# Side-chain changes in a minibinder against a head-to-tail stopper

The target is the head-to-tail stopper protein from Planococcaceae.

Target sequence: MSLRRLLIHSCTTVTPGQHIGETEYGKPIYKDVVKKNVPCRADLIQQTVTSDTYSTDSITKNMLFLGPDSLFDENTRFKEIRDKQGNVILEGSFVMEDSKPAYGKRRIHHHEITLKKESDSSG

Starting binder sequence: SYIEDKIYEIRAQLRMAESLFSLLTKVIAFLERKLAAGEDVKETKKQLRISRNNRRKTAEGIAELRRELRKYLAMA

Structure prediction before any mutation:
């Protein structure tokens, strides 16, 4: 059985492109790579965090699962996260906080990504 | 063999699917408590609808994987 039974959503990825040159003032020029209708799965997970006091709070985080051939890096934005009917699952634009590959017998089976909403300053 | 490789792959996917079902069950319970407390009602209801749908689809996937596993175990 393929992973596709578990990749029940779709998203758009925007990866800033390669450095292709500079302006006459030395500012770098980049070209973005956009992939639409990327198969994925977004699940909300509960996490427990300890605040700066003894008190413990529960927060939620979004986990994104991607197929083995998905292209992304630390600068990739994940947008338009939708179910197969086109309904928005997660509104807005997200960046990767952490990623972990999951391996099959001889190669990567899928990627597990913790998402952070882009509205947080990233620099 | 091909059959043994299929059994291994299905079992790995079942472990993943069962883990996802468990995680979704936990977050659904948290969201239900949050809703009962009247916190962020509109967003919490949206998150519940999505998480419940994901759990249902995960359960469907588990059932399909179990059927496929039985098929390949009978071939072994």
């Amino acid at each position: 059985m393929s992973l596709r039974r578990l990749l029940i959503h779709s998203c758009t990825t925007v990866t800033p492109g390669q450095h292709i040159g500079e302006t006459e003032y030395g500012k770098p020029i980049y070209k973005d790579v956009v992939k639409k209708n990327v198969p994925c799965r977004a699940d909300l997970i509960q996490q427990t965090v300890t605040s700066d006091t003894y008190s413990t709070d529960s927060i939620t985080k979004n986990m994104l699962f991607l197929g083995p051939d998905s292209l992304f890096d630390e600068n990739t934005r994940f947008k338009e996260i939708r179910d197969k009917q086109g309904n928005v699952i997660l509104e807005g634009s997200f960046v990767m906080e952490d990623s972990k590959p999951a391996y099959g017998k001889r190669r990567i089976h899928h990627h597990e990504i913790t998402l952070k909403k882009e509205s947080d300053s990233s620099g | 063999s091909y059959i043994e490789d299929k059994i291994y792959e299905i079992r790995a996917q079942l472990r993943m699917a069962e883990s996802l079902f468990s995680l979704l069950t936990k977050v659904i319970a948290f969201l239900e408590r949050k809703l009962a407390a009247g916190e962020d009602v509109k967003e919490t209801k949206k998150q519940l609808r999505i998480s419940r749908n994901n759990r249902r689809k995960t359960a469907e996937g588990i059932a399909e994987l179990r059927r496929e596993l039985r098929k390949y175990l009978a071939m072994a």

All structures and binding outcomes here are computed predictions, and none has been checked by experiment.

## Trial 1: Q13N

The starting design is the first template, meaning the best design so far. Q13N shortens its Gln13, a helix 1 residue that only grazes the target's Ser2, Leu3 and Leu6. Predicted binding is much stronger, and this variant becomes the template.

Asn13 rests against Ser2 and Leu3 and hydrogen-bonds to target His109, although binder Glu68 loses its salt bridge to target Arg5. The shorter side chain probably places its amide where the histidine can meet it.

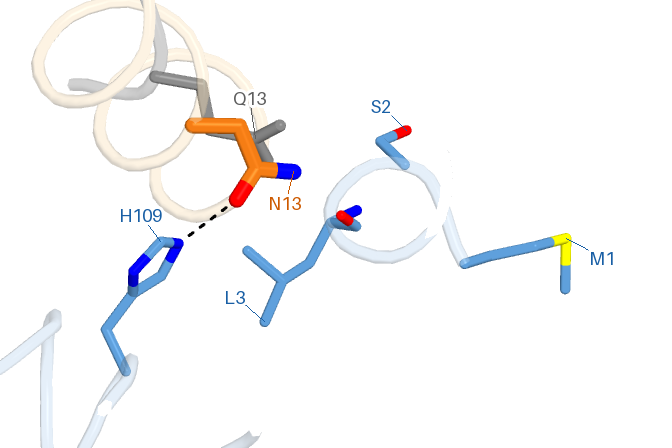
Q13N, with the old side chain in gray, the new one in orange, and target Met1, Ser2, Leu3 and His109 in blue. Throughout, dashed lines are the polar contacts of just the one model drawn; the text goes by what most predictions agree on, which may be fewer bonds.

## Trial 2: L31E

Binder Leu31, further along helix 1, lies against target Leu44. L31E replaces it with an acidic residue and is predicted to be strongly deleterious.

Glu31 finds no lasting partner, and nearby binder Val27 loses target Ile45 and Gln46. A carboxylate favors water, so it is probably a poor substitute in a nonpolar leucine pairing.

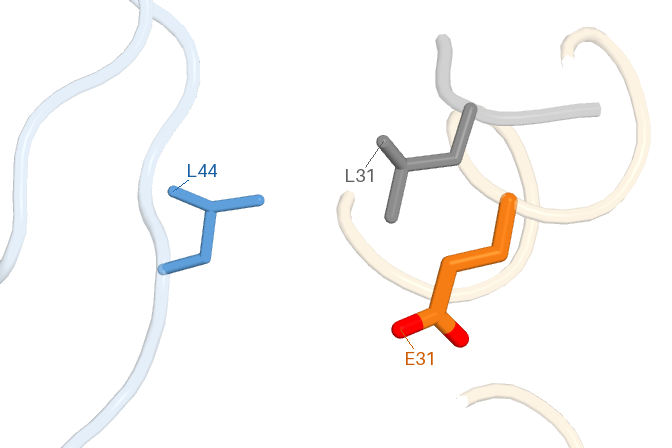
L31E beside target Leu44.

## Trial 3: L31Y

L31Y exchanges the same leucine, the partner of target Leu44, for tyrosine. The variant is a far poorer predicted binder than the template.

Tyr31 still touches Leu44, and contacts form earlier in helix 1. However, binder Val27 loses target Gln46, and binder Phe30 loses target Ser58 and Thr60. The ring's bulk may unseat its neighbors.

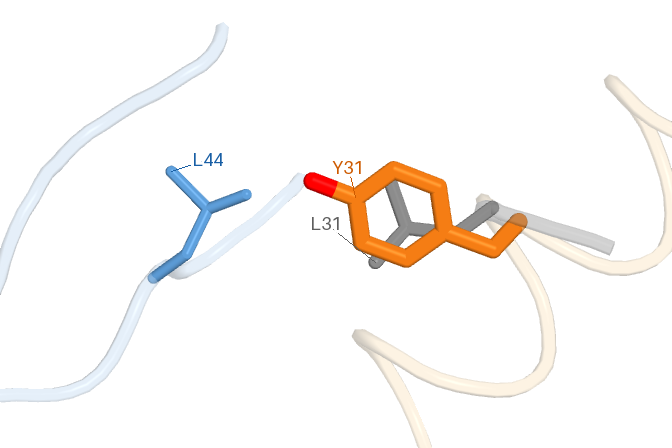
L31Y beside target Leu44.

## Trial 4: L31F

L31F puts a ring without a hydroxyl where binder Leu31 meets target Leu44. Predicted binding is much weaker.

Phe31 reaches both Leu44 and target Thr60, but the binder's Val27, Gln47 and Ile50 all give up contacts. Together, the three substitutions suggest that this position needs both the nonpolar character and the modest size of leucine.

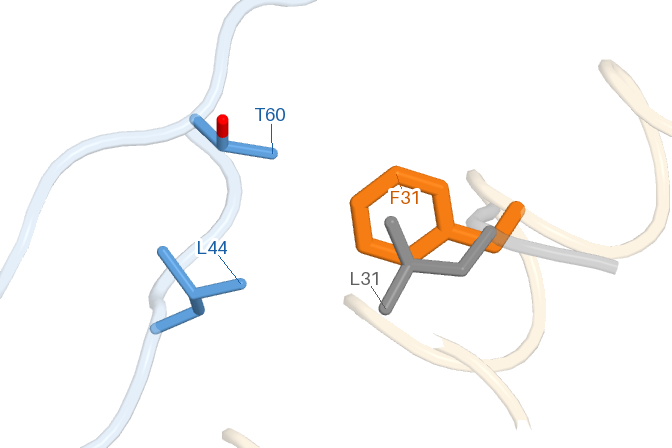
L31F with target Leu44 and Thr60.

## Trial 5: N13M

The template's Asn13 touches target Ser2 and Leu3 and hydrogen-bonds to His109. N13M, which substitutes a longer, nonpolar chain, is predicted to diminish binding sharply.

Met13 spreads across target Met1, Ser2, Leu3 and Leu6, but the hydrogen bond is gone. Since glutamine also lacks that bond, a well-placed polar group seems to matter more here than broad contact.

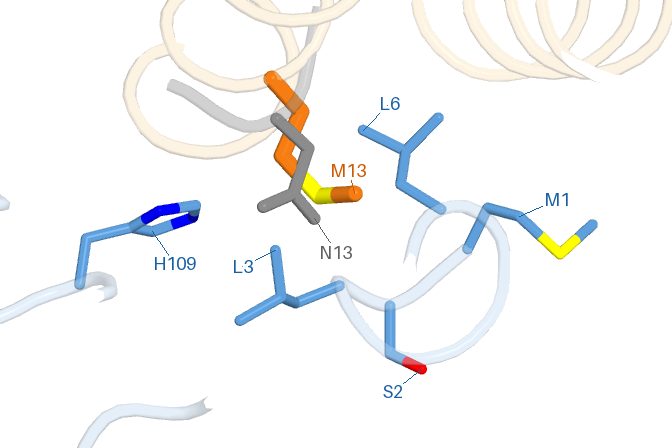
N13M among target Met1, Ser2, Leu3, Leu6 and His109.

## Trial 6: F30Y

Binder Phe30, in helix 1, covers the target's strand residues Gln46, Ser58 and Thr60. F30Y adds a hydroxyl to its ring. The change is predicted to be neutral, and the template keeps phenylalanine.

Tyr30 covers the same residues, which suggests that the shared ring does the work and the hydroxyl adds little.

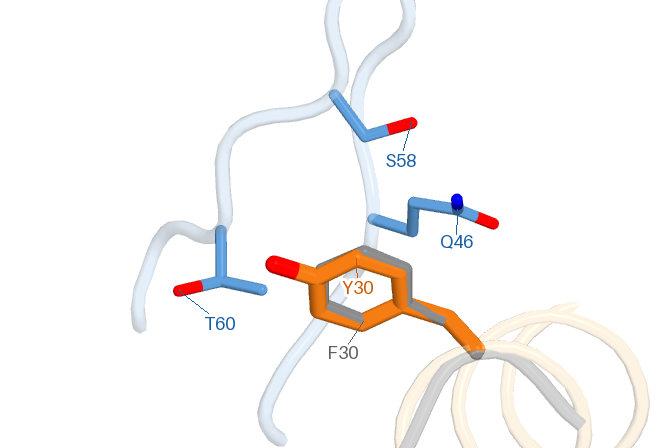
F30Y with target Gln46, Ser58 and Thr60.

## Trial 7: Q47I

From helix 2, binder Gln47 leans on target Leu44. With Q47I, the design is predicted to bind far more weakly.

Ile47 hardly reaches Leu44, and binder Val27 loses target Ile45 and Gln46. Isoleucine is the more hydrophobic residue, but it is shorter and branches next to the backbone, so it may lack the reach this contact needs.

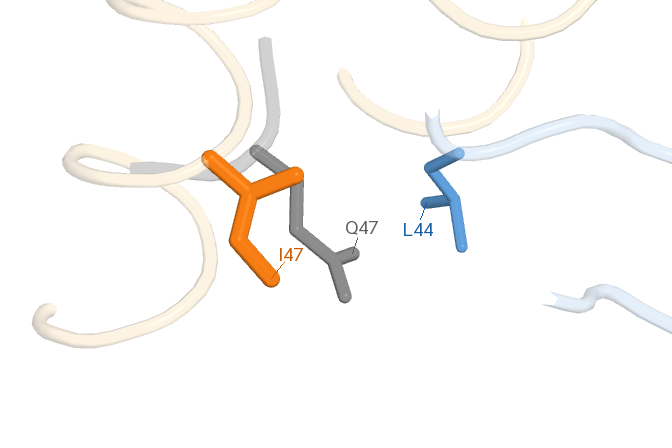
Q47I near target Leu44.

## Trial 8: T58W

Binder Thr58, in helix 2, hydrogen-bonds to target Arg41. T58W installs the largest side chain in its place, and predicted binding falls steeply.

Trp58 contacts target Leu6 and Arg41 and hydrogen-bonds to Asp43. Meanwhile, binder Met16 and Ala17 lose Leu6, and binder Leu20 loses Arg41. The indole appears to gain its contacts at the expense of helix 1, while also giving up threonine's hydrogen bond.

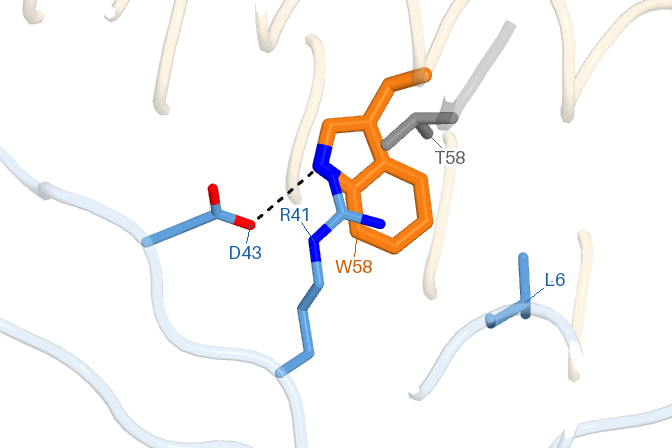
T58W with target Leu6, Arg41 and Asp43.

## Trial 9: A12G

A12G removes the methyl group of binder Ala12, which sits against target His109 from helix 1. The change is predicted to be highly deleterious.

Gly12 only brushes target His109 and His110, and the binder shifts on the target. New contacts appear, including a salt bridge from binder Glu4 to target Lys105, while binder Ala17, Val27 and Phe30 lose others. The methyl may help seat the helix, and glycine's flexibility also tends to destabilize helices.

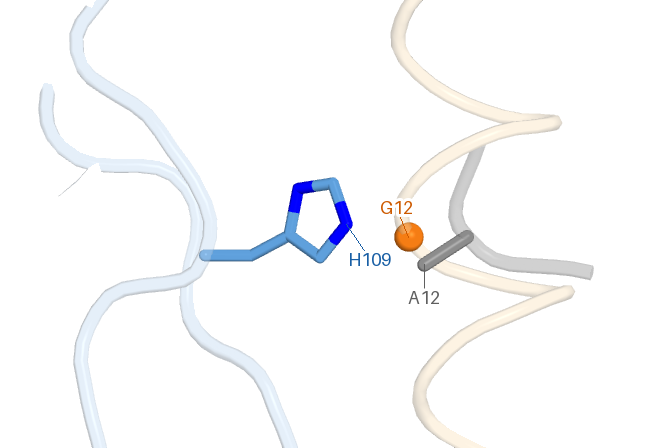
A12G next to target His109.

## Trial 10: N54I

Binder Asn54, in helix 2, touches target Ile8 and hydrogen-bonds to His9, Asp43 and the backbone of Ala42. N54I substitutes a nonpolar residue of similar size. The result is a much poorer predicted binder.

Ile54 makes only glancing contact with target Ile8 and Arg41, and binder Val27 and Phe30 lose contacts too. A hydrocarbon side chain cannot replace the amide's hydrogen bonds, which probably anchor this helix.

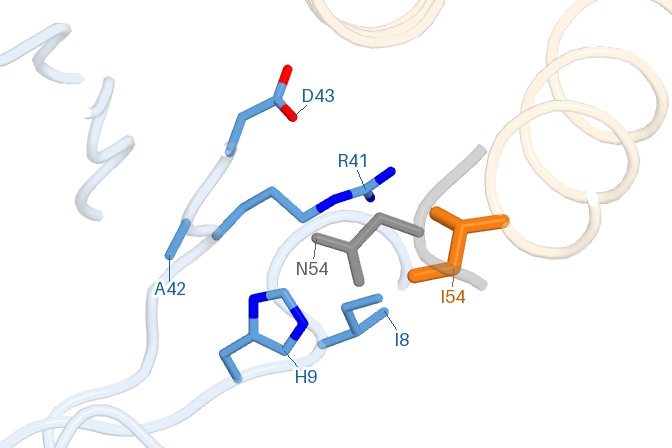
N54I among target Ile8, His9, Arg41, Ala42 and Asp43.

## Trial 11: V27L

Binder Val27, in helix 1, nestles against the target strand carrying Leu44, Ile45 and Gln46. V27L adds a carbon and moves the branch outward. It is predicted to diminish binding greatly.

Leu27 keeps only Leu44, which binder Leu31 and Gln47 no longer touch. The longer side chain may prop the surfaces apart where valine lets them close.

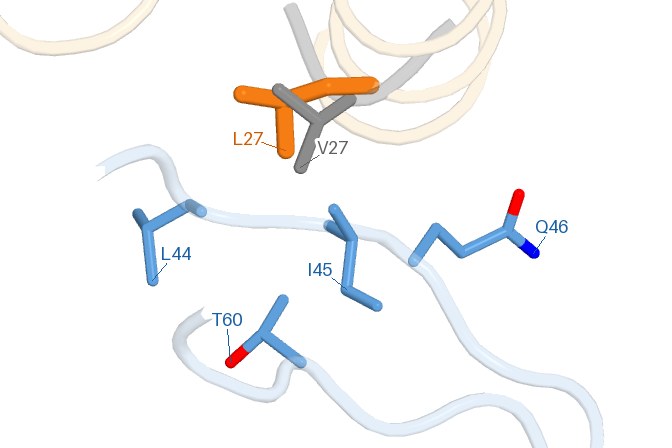
V27L with target Leu44, Ile45, Gln46 and Thr60.

## Trial 12: L20V

L20V shortens binder Leu20, which meets target Arg41 and Phe65 from the middle of helix 1. Predicted binding is far weaker.

Val20 retains both partners, but binder Val27 loses target Ile45 and Gln46, and binder Phe30 loses target Ser58, despite gains elsewhere. The helix may have to adjust to keep the shorter residue in contact, loosening the fit further along.

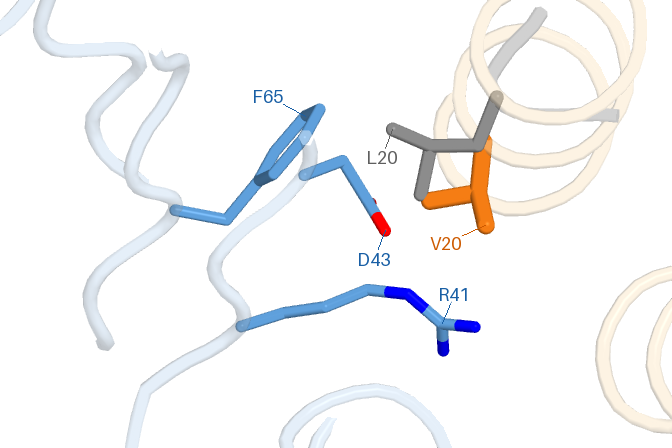
L20V with target Arg41, Asp43 and Phe65.

## Trial 13: S19Y

Binder Ser19, in helix 1, has no persistent contact with the target. S19Y gives it an aromatic side chain. The change is predicted to be beneficial and joins Q13N in the template.

Tyr19 lightly skims target Phe65 and Glu112. It may cover a little more of the interface's edge, but such faint contacts do not fully explain the gain.

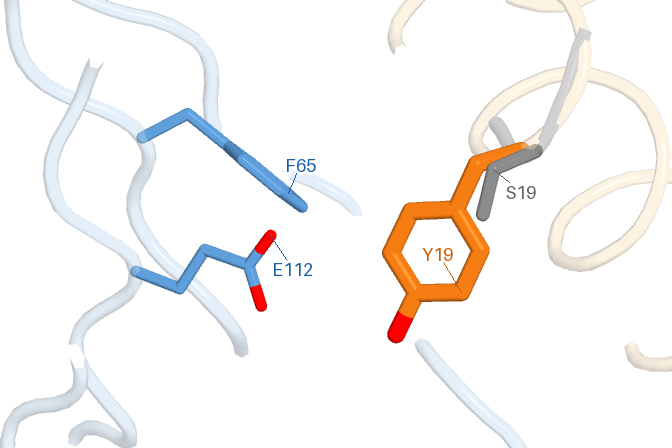
S19Y near target Phe65 and Glu112.

## Trial 14: K46R

Binder Lys46, in helix 2, forms a salt bridge with Glu91 in a target loop. K46R preserves the positive charge. Predicted binding is essentially unchanged, so lysine stays.

Arg46 hydrogen-bonds to the backbone of target Ile89 instead of pairing with Glu91. One polar interaction seems to compensate for the other.

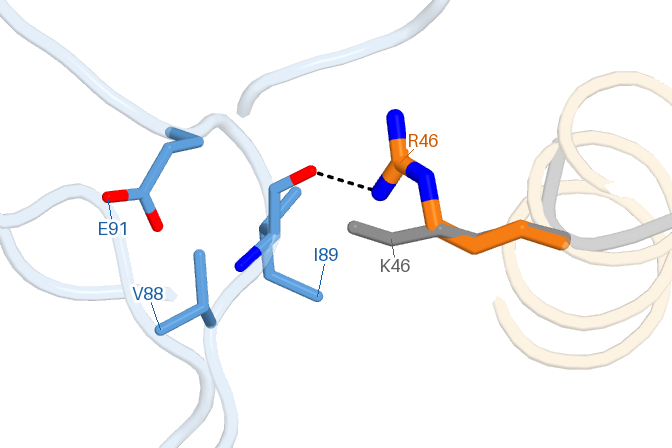
K46R beside target Val88, Ile89 and Glu91.

## Trial 15: F30I

F30I replaces the binder's ring over target Gln46, Ser58 and Thr60 with a branched aliphatic chain. This variant is predicted to bind more weakly than the template.

Ile30 touches only Gln46, which binder Val27 now loses. Given that tyrosine is tolerated, a broad, flat ring is probably what spans this surface.

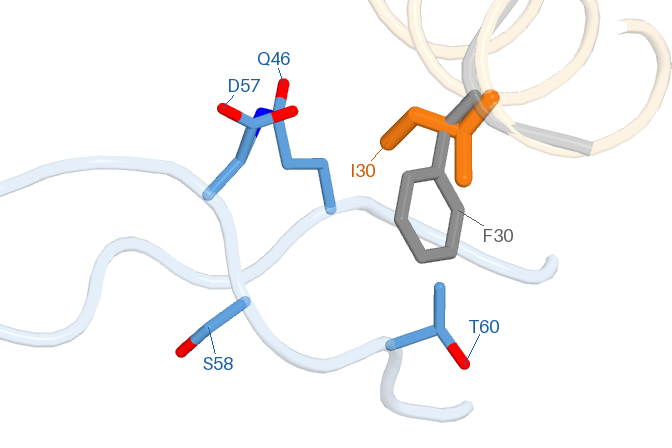
F30I with target Gln46, Asp57, Ser58 and Thr60.

## Trial 16: T58K

T58K puts lysine in place of binder Thr58, the hydrogen-bond partner of target Arg41. It is predicted to be severely deleterious.

The binder cannot be placed reliably on the target, so its new contacts are unknown. Repulsion from Arg41 is plausible, and the results for lysine and tryptophan both fit a preference for a small, uncharged polar residue.

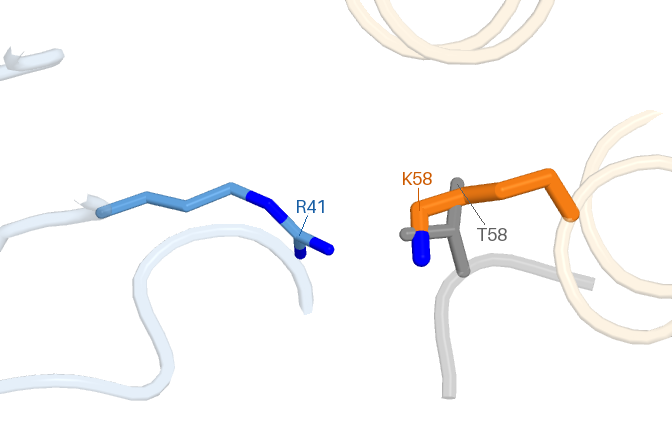
T58K near target Arg41.

## Trial 17: L24I

Binder Leu24, in helix 1, rests on target Asp43. L24I swaps it for its isomer, giving a much poorer predicted binder.

Ile24 still touches Asp43, so the contacts do not explain the drop. Branching next to the backbone may suit the helix or the local fit less well.

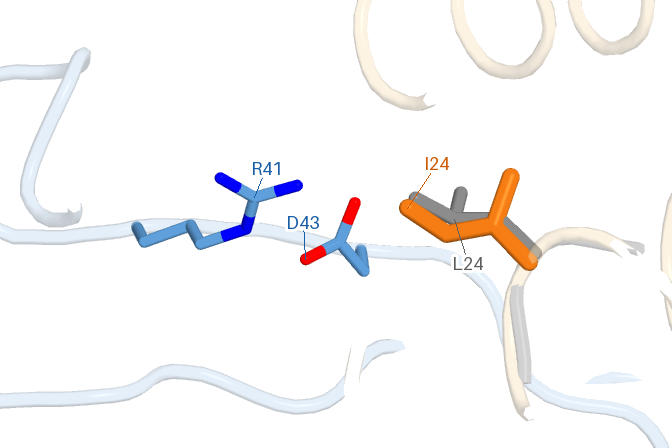
L24I with target Arg41 and Asp43.

## The final design

The best design carries Q13N+S19Y. It is predicted to bind much more tightly than the start, and its interface is modelled with confidence.

Final binder sequence: SYIEDKIYEIRANLRMAEYLFSLLTKVIAFLERKLAAGEDVKETKKQLRISRNNRRKTAEGIAELRRELRKYLAMA

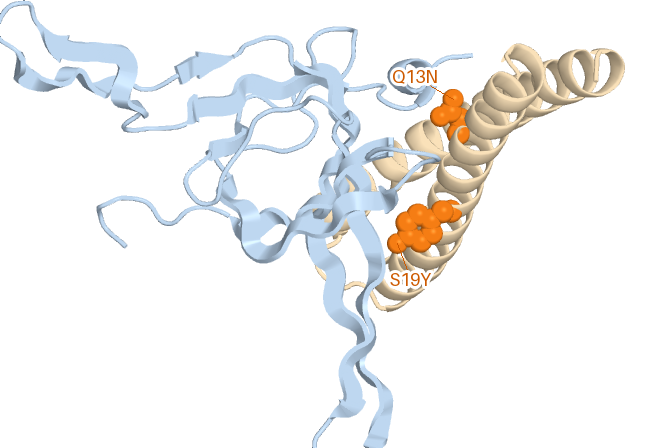
The final complex, with the target in pale blue, the binder in pale orange and the changed side chains as orange spheres.

## What the predictions favor

Along binder helix 1, the predictions favor Ala12 and the short amide of Asn13 beside target His109, with tyrosine preferred to serine at position 19. Binder Leu20, Leu24, Val27 and Leu31 supply closely fitted aliphatic side chains along the target strand from Arg41 to Gln46. Binder position 30 favors an aromatic ring, either phenylalanine or tyrosine, over target Gln46, Ser58 and Thr60.

On helix 2, polar residues are favored. Binder Gln47 reaches target Leu44, while binder Asn54 and Thr58 hydrogen-bond to the patch formed by target His9, Arg41, Ala42 and Asp43. Binder position 46 accepts lysine or arginine.

The changes to avoid are nonpolar replacements at binder positions 13, 47 and 54, glycine at 12, and the charged or bulky residues tried at 31 and 58. Even swaps among leucine, valine and isoleucine at 20, 24 and 27 sharply weaken predicted binding, so side-chain shape appears to matter as much as hydrophobicity against this target.